The nanobody covered a patch of strands, helices and loops on an NYN domain-containing protein from Methylosinus, where acidic and hydrophobic side chains lay close together. The structures and binding changes described here were predicted by computation, not observed in experiments.

Target: MRSCDRSAIFIDGANLHFAVGCLGIDLDYARLLRLLRGGSPAAKVFYYAASTEAQSDGSASRLTDWLAYNGYVVVAKPVAQSVDVFGRRRNIGSIDVDLAVAALAMAEHVEAMTLVSGNGAFRPLIEAVQRKGVRVSVASTIRTRPPIIAEDLRRQADEFIDLADLADEIRRAPFETVGRRSPPRPE

Starting nanobody: QVQLQESGGGSVQAGGSLKLSCAASGRTFSRYAVGWFRQAPGQDREFVATISRSGIKLYADSVKGRFTISRDNAKNTGYLQMNSLKPEDTAVYYCAANPKGMSRREEDYDYWGQGTQVTVSS

Here is the predicted structure of the unmutated complex.
């Protein structure tokens, strides 16, 4: 009998970035990794990122490179942008399906899973993972206007963890981040 | 409905250690996040530590590095290991349970034990 459950953590990078931005949290990704692993130090932490080459040469690459060298399993996917008839930029493609397929496959190998996202499109994923006997926690926030987490996703989860409650644990510490192996700030 | 009972309190000298237990009965313990709070005479009850159902742990700044929260769902018991105790840690310690998840705020916890006294002498 195992002394602790096998677990995996799936991070929707864009959703997390948006959520912590709305909360005013300057995220320390090293602190986040340690916190998410706190109950399962061997857990793999997957970070899903969609990128566009037209918007941010170098900055997204610097973050994903740093993450890959600092304990994250990074899954990066370039996505295209189009301009609609009103001149607004819209992404063509999404990394959500890639995350969902990987998480559903991982459900065969773990007893617990954490999804870091508030995107309601993941509700069917959570249900399917739960049907395999896996307990699912969701980390997002209701403390924004509007709430980042979809209510149906929050209700589906076995546990909801509000990022606002984690703020002091995951924000950059001014003296610890200066001149050290601090992650690049995403732009 | 879950019922909680703390144990393990007592008196120790500064620098000593105590381990508090929070035994749960009624409903399955694994359904709850667990919190520890404390109240010194004449003070408001304050957050000490919490552990989510997934094992994420949070601590008050005043106890970080000295206290460790844990849980054993098979024994329906939560624990608070308190090392390097100081006189300012003297308080009644309460365990609490929240079916909706972890929180630093006492008002989010639905179920409470009766408390156990911890006294740290200099």
């Amino acid at each position: 009998m195992r002394s602790c459950d096998r677990s995996a953590i799936f991070i929707d990078g864009a959703n997390l970035h948006f959520a912590v931005g709305c909360l005013g949290i300057d995220l320390d990704y090293a602190r986040l990794l340690r916190l998410l692993r706190g109950g399962s130090p061997a857990a793999k932490v997957f970070y899903y990122a969609a990128s566009t080459e037209a918007q941010s040469d170098g900055s997204a690459s610097r973050l994903t490179d740093w993450l890959a060298y600092n304990g994250y399993v990074v899954v990066a996917k370039p996505v295209a942008q189009s301009v609609d008839v009103f001149g607004r930029r819209r992404n063509i493609g999404s990394i959500d399906v890639d995350l969902a397929v990987a998480a559903l496959a991982m459900a065969e190998h773990v007893e617990a899973m954490t999804l870091v996202s508030g995107n309601g499109a993941f509700r069917p994923l959570i249900e399917a993972v739960q049907r395999k006997g896996v307990r699912v926690s969701v980390a997002s926030t209701i403390r924004t206007r509007p709430p980042i987490i979809a209510e149906d996703l929050r209700r589906q989860a076995d546990e909801f963890i509000d990022l606002a409650d984690l703020a002091d644990e995951i924000r950059r510490a001014p003296f610890e981040t200066v001149g050290r192996r601090s992650p690049p700030r995403p732009e | 409905q879950v019922q909680l009972q703390e144990s393990g309190g007592g008196s120790v000298q500064a620098g000593g250690s105590l381990k508090l237990s929070c035994a749960a009965s009624g409903r399955t313990f694994s359904r709850y996040a667990v919190g520890w709070f404390r109240q010194a005479p004449g003070q408001d009850r304050e957050f000490v530590a919490t552990i989510s159902r997934s094992g994420i742990k949070l601590y008050a700044d005043s106890v970080k590095g000295r206290f460790t929260i844990s849980r054993d769902n098979a024994k329906n018991t939560g624990y608070l290991q308190m090392n390097s105790l100081k006189p300012e840690d003297t308080a009644v310690y309460y365990c609490a349970a929240n079916p909706k998840g972890m929180s630093r705020r006492e008002e989010d916890y639905d179920y409470w034990g009766q408390g156990t006294q911890v006294t740290v002498s200099s």

Numbering is sequential along each chain, not by an antibody scheme. Initially, the binder's CDR2 lay against the target's Leu35, Gly39, Asp158, Glu159 and Leu166, while its framework Lys64 and CDR3 Arg104 formed salt bridges with the target's Glu169. Each mutant was made from, and compared with, the best design so far.

The first mutant, S30V, changed a CDR1 serine with no steady hold on the target. In a word, the prediction was neutral. Valine only grazed the target's Arg135, apparently too little to matter, and was not kept.

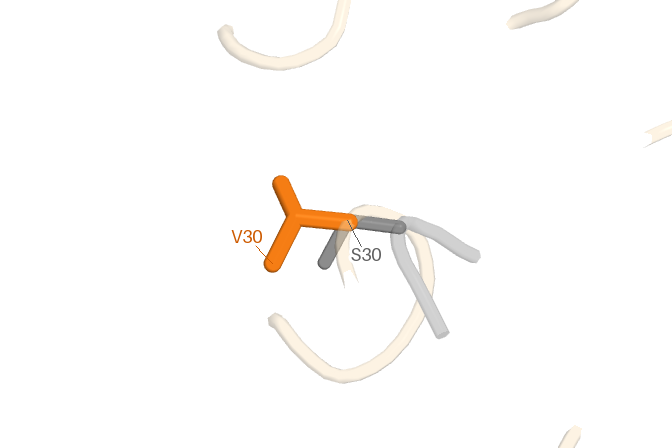
S30V, with no target residue near enough to draw; close-ups show old side chains in gray, new ones in orange and target residues in blue. These views use one predicted model apiece and draw its polar contacts as dashes; the description keeps to bonds found in a majority of the models.

S54Y and S103Y replaced a CDR2 serine whose backbone hydrogen-bonded to the target's Glu159 and a CDR3 serine that brushed its Asp165. With both, the complex was predicted to be far less stable. No reliable pose emerged; either ring may have been too bulky.

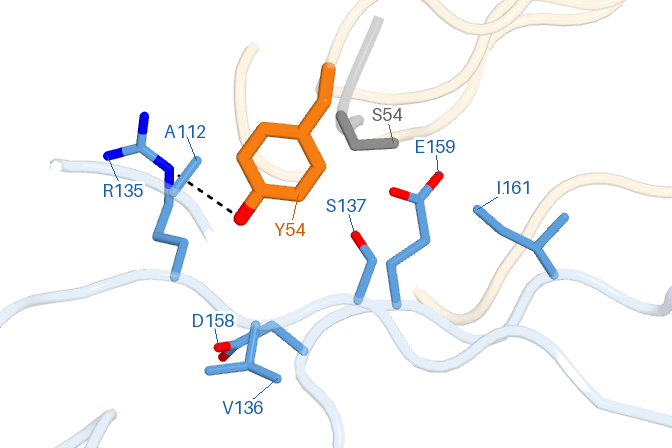
S54Y amid the target's Arg135, Ser137, Glu159 and Ile161.

S30Q and S103L altered the free CDR1 serine and the serine beside the target's Asp165. Once they were made, the modelled interaction was essentially preserved. Gln30 found no partner and Leu103 merely skimmed Asp165, suggesting two peripheral positions. Neither was retained.

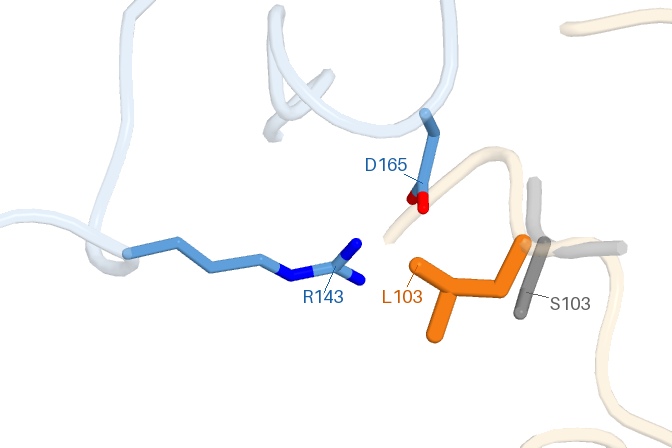
S103L near the target's Arg143 and Asp165.

S54G removed the side chain of the serine whose backbone bonded to the target's Glu159. For predicted binding, this was inconsequential. Glycine touched the target's Arg135 and Glu159 only lightly, so the serine seemed dispensable, though it stayed.

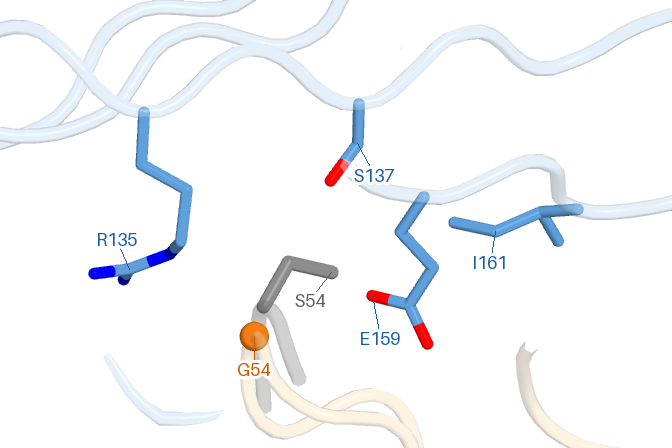
S54G with the target's Arg135, Ser137, Glu159 and Ile161.

S52M lengthened a CDR2 residue in faint contact with the target's Glu159 and Ile161. With it applied, binding was expected to weaken. The binder had no dependable pose, perhaps because methionine needed more room than was available.

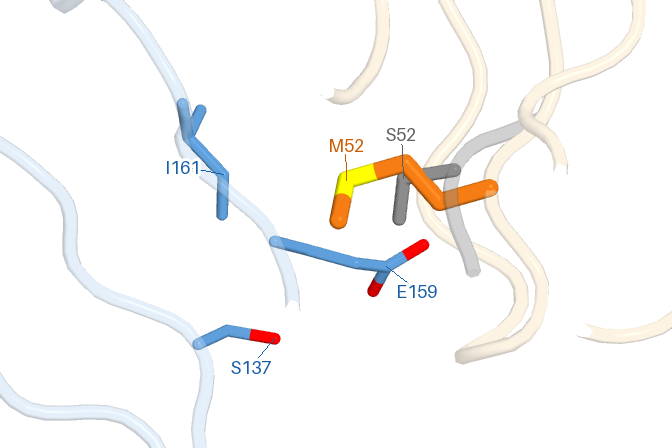
S52M beside the target's Ser137, Glu159 and Ile161.

A33S changed a CDR1 alanine that grazed the target's Glu159. It came with R53I in CDR2, where arginine rested on the target's Asp158 and Glu159 and hydrogen-bonded to both. The model indicated improved binding, and both were carried forward. Ser33 still only grazed Glu159, while Ile53 kept the backbone bond to it and packed against it and the target's Arg135. The binder's Arg31 gained a salt bridge to Asp158, its Ser30 met Arg135, and its Lys100 bonded backbone to backbone with the target's Phe160, although its Arg104 lost a bond to Asp165. Removing a positive charge near Arg135 may have helped, but neither substitution was tested alone.

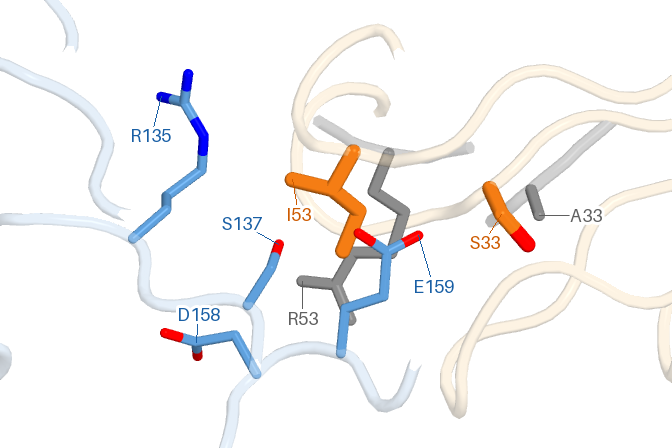
R53I and A33S with the target's Arg135, Ser137, Asp158 and Glu159.

R31K changed the CDR1 arginine paired with the target's Asp158, and K57T a CDR2 lysine lightly touching its Leu35 and Gly38. The one-word forecast was worse. Lys31 held no steady contact and Thr57 just brushed Leu35. The lost salt bridge was a possible cause, but could not be separated from the effect of threonine.

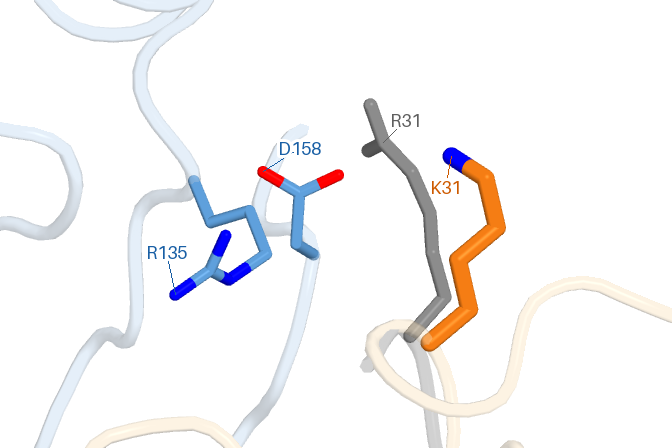
R31K near the target's Arg135 and Asp158.

R31K was then paired with G101A, at a CDR3 glycine that skimmed the target's Glu159 and Phe160. Given both, the complex was predicted to be more stable, and this became the best design so far. Lys31 again lost the Asp158 salt bridge, which was evidently not essential. Ala101 packed against Phe160, and the binder's Met102 gained a backbone bond to that residue. The methyl group may have both added nonpolar contact and steadied the loop.

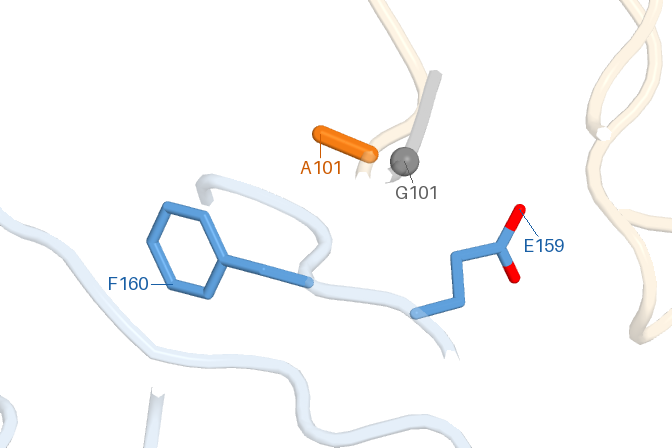
G101A against the target's Glu159 and Phe160.

I56N replaced a CDR2 isoleucine resting on the target's Leu35 and Leu36, while P99G replaced a CDR3 proline barely reaching its Asp158. Together they severely undermined the modelled interaction. No trustworthy pose remained. A polar amide probably suited the leucines poorly, and glycine may also have loosened CDR3.

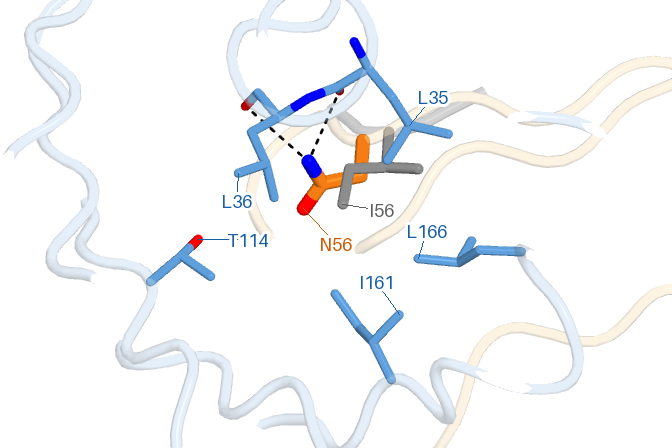
I56N among the target's Leu35, Leu36, Ile161 and Leu166.

I53T and P99N changed the isoleucine then lying on the target's Asp158 and Glu159, and the proline near Asp158. For computed binding, the pair made little difference and was not adopted. Thr53 packed on and hydrogen-bonded to the target's Arg135 and Glu159, while Asn99 grazed Asp158. Threonine, branched like isoleucine, seemed a workable alternative.

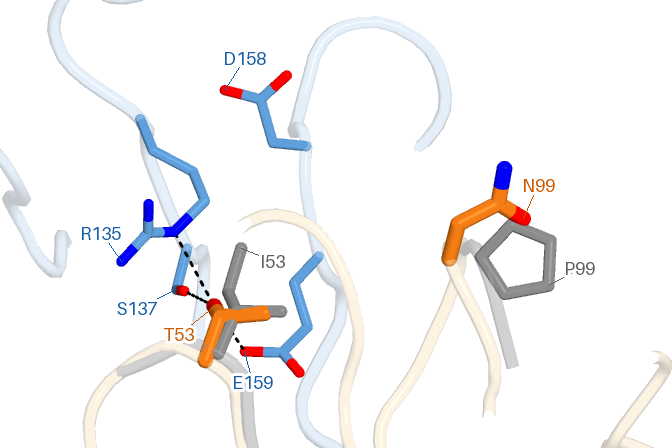
I53T and P99N with the target's Arg135, Asp158 and Glu159.

I53Y changed that same isoleucine, alongside G55H at the CDR2 glycine whose backbone bonded to the target's Gly39. With these applied, binding was expected to weaken sharply. Tyr53 lay on the target's Arg135 and kept its backbone bond to Glu159, but His55 met the target's Cys4 in place of Gly39. Two rings may have distorted the turn, despite new bonds from the binder's Ser33 and Lys100.

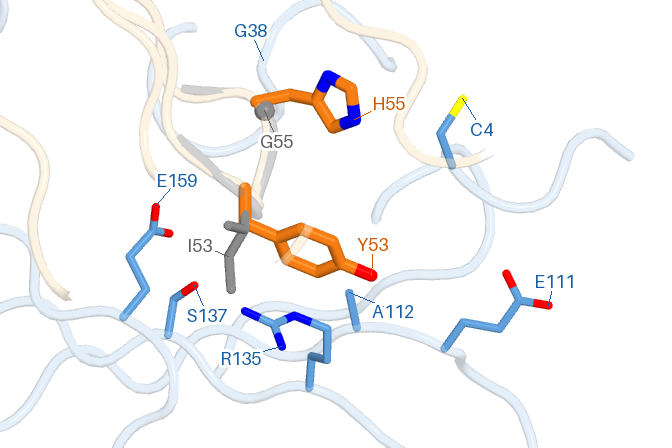
I53Y and G55H near the target's Cys4, Gly38, Arg135 and Glu159.

A101G reverted the alanine packed against the target's Phe160. The model reported impaired binding. Glycine made only glancing contact, and the binder's Met102 lost its backbone bond to Phe160. This isolated the alanine's contribution and supported crediting it for the earlier gain.

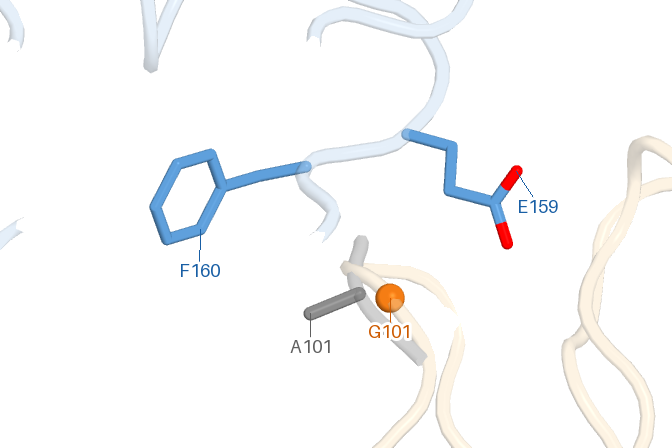
A101G beside the target's Glu159 and Phe160.

S33R replaced the serine grazing the target's Glu159, and L58T a CDR2 leucine lying on its Leu166 and Glu169. The prediction, in short, was much worse. Arg33 formed a salt bridge with Glu159, and Thr58 kept both contacts and hydrogen-bonded to Glu169. However, the binder's Gly55 lost its bond to the target's Gly39, and its Asp61 approached the target's like-charged Asp168. The binder had probably shifted, at a cost the new bonds did not repay.

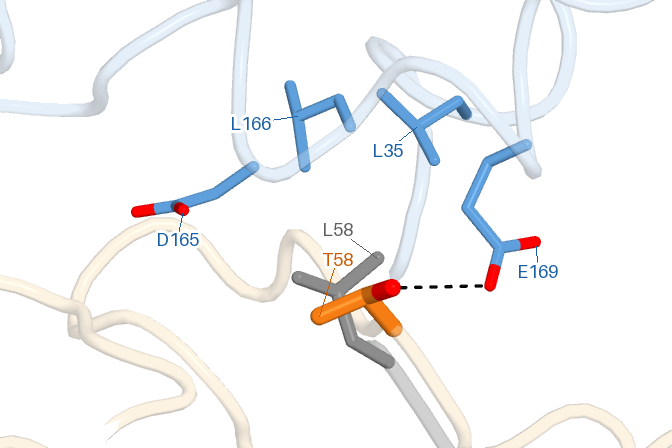
L58T with the target's Leu35, Asp165, Leu166 and Glu169.

I53W enlarged the isoleucine on the target's Asp158 and Glu159. With tryptophan there, the complex was predicted to be less stable. The ring spread over the target's Ala112, Arg135, Val136, Ser137 and Glu159, and hydrogen bonds to Glu159 were added. These contacts did not explain the loss, though crowding might.

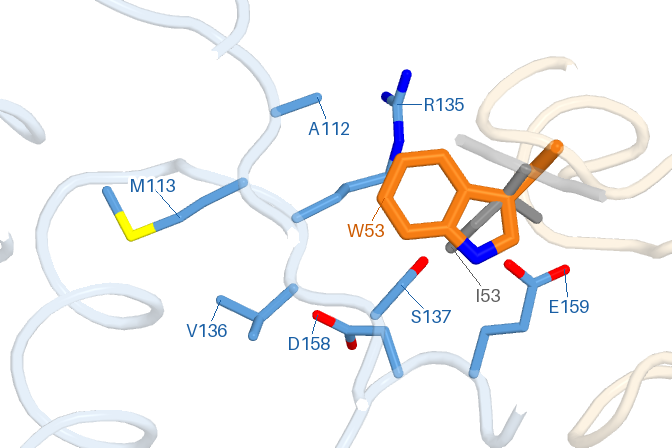
I53W against the target's Ala112, Arg135, Val136, Ser137 and Glu159.

S52Y changed the serine near the target's Glu159 and Ile161, while M102A shortened the CDR3 methionine that bonded to its Phe160 and packed on Ile161. Once both were made, the computed interaction was weakened. Tyr52 reached Glu159, Ile161 and Leu166, and the binder's Ser54 gained bonds to Glu159. But Ala102 only brushed the target's Asp165, and the Gly39 bond disappeared. Either added bulk or the missing methionine could have been responsible.

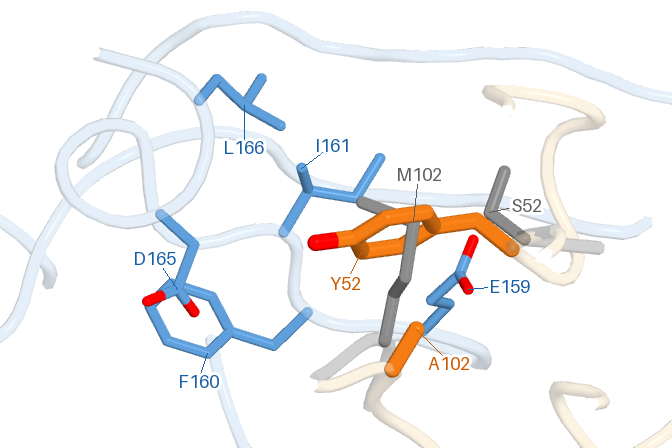
S52Y and M102A around the target's Glu159, Phe160, Ile161 and Leu166.

P99Y replaced the proline at the fringe of the target's Asp158. For predicted binding it was beneficial, and it was carried forward. Tyr99 had no steady target contact, but the binder's Lys100 settled against Asp158 and its Ser54 regained a backbone bond to Glu159. The effect was probably indirect, through the shape of CDR3.

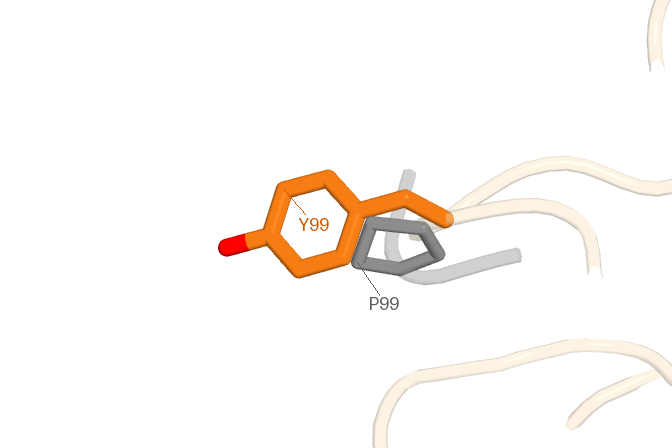
P99Y, with no target residue close enough to be drawn.

S52D introduced an acid where serine had lightly touched the target's Glu159. With it applied, binding was expected to fall steeply. Asp52 pressed against Glu159 and the binder's Ser54 lost its bond there, although its Lys100 gained one to the target's Ala157. Charge repulsion likely compounded this position's apparent intolerance of larger side chains.

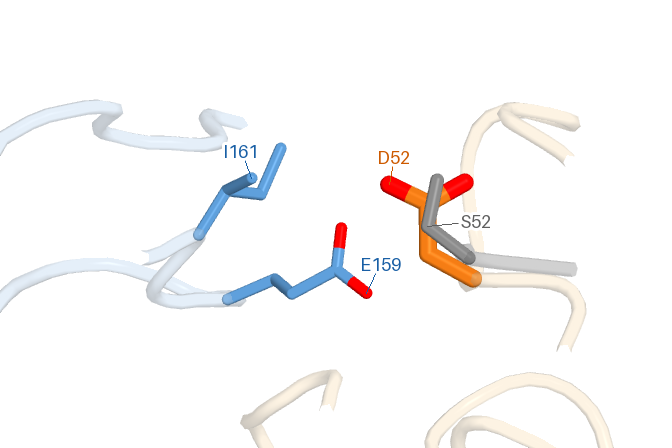
S52D next to the target's Glu159 and Ile161.

K57I replaced the lysine that grazed the target's Leu35. The model showed essentially unaltered binding. Ile57 grazed Leu35 too, suggesting a marginal position, and new contacts from the binder's Ser54 to Glu159 and Ile56 to Ile161 brought no clear gain. Lysine stayed.

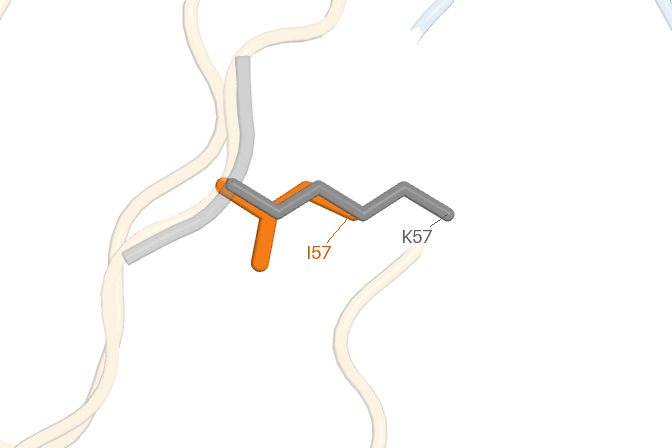
K57I, with no target residue within drawing range.

The best design overall carried R31K, A33S, R53I, P99Y and G101A. It had a confidently modelled interface and was predicted to bind far better than the starting nanobody.

Final nanobody: QVQLQESGGGSVQAGGSLKLSCAASGRTFSKYSVGWFRQAPGQDREFVATISISGIKLYADSVKGRFTISRDNAKNTGYLQMNSLKPEDTAVYYCAANYKAMSRREEDYDYWGQGTQVTVSS

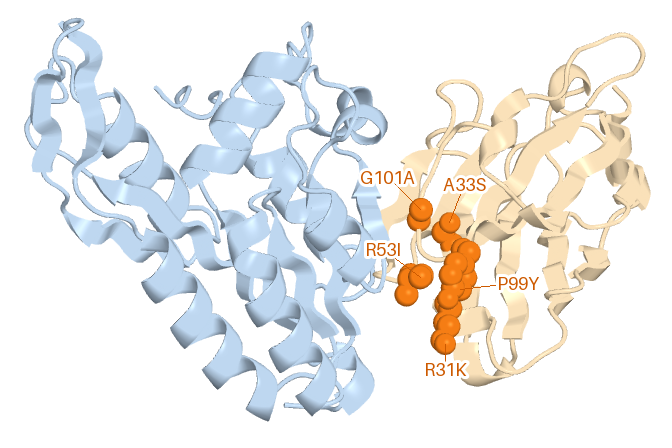
The final complex, with the target pale blue, the binder pale orange and the side chains that differ from the start as orange spheres.

The predictions favored a binder that gripped the target's Asp158 to Ile161 stretch through backbone hydrogen bonds, from binder positions 53 and 54 to Glu159 and from 100 and 102 to Phe160. Around these, they favored a compact branched residue at 53, serine at 52, alanine over glycine at 101 and tyrosine over proline at 99. The binder's Ile56, Leu58 and Met102 covered the target's leucines and Ile161, its Gly55 bonded to Gly39, and its Lys64 and Arg104 paired with Glu169. These looked worth preserving, though none was changed alone.

The predictions argued against an acid beside the target's Glu159 and against bulky side chains at binder positions 52 and 53, and less certainly at 54 and 55. Extra contacts did not reliably improve predicted binding, particularly when the bond to the target's Gly39 was lost.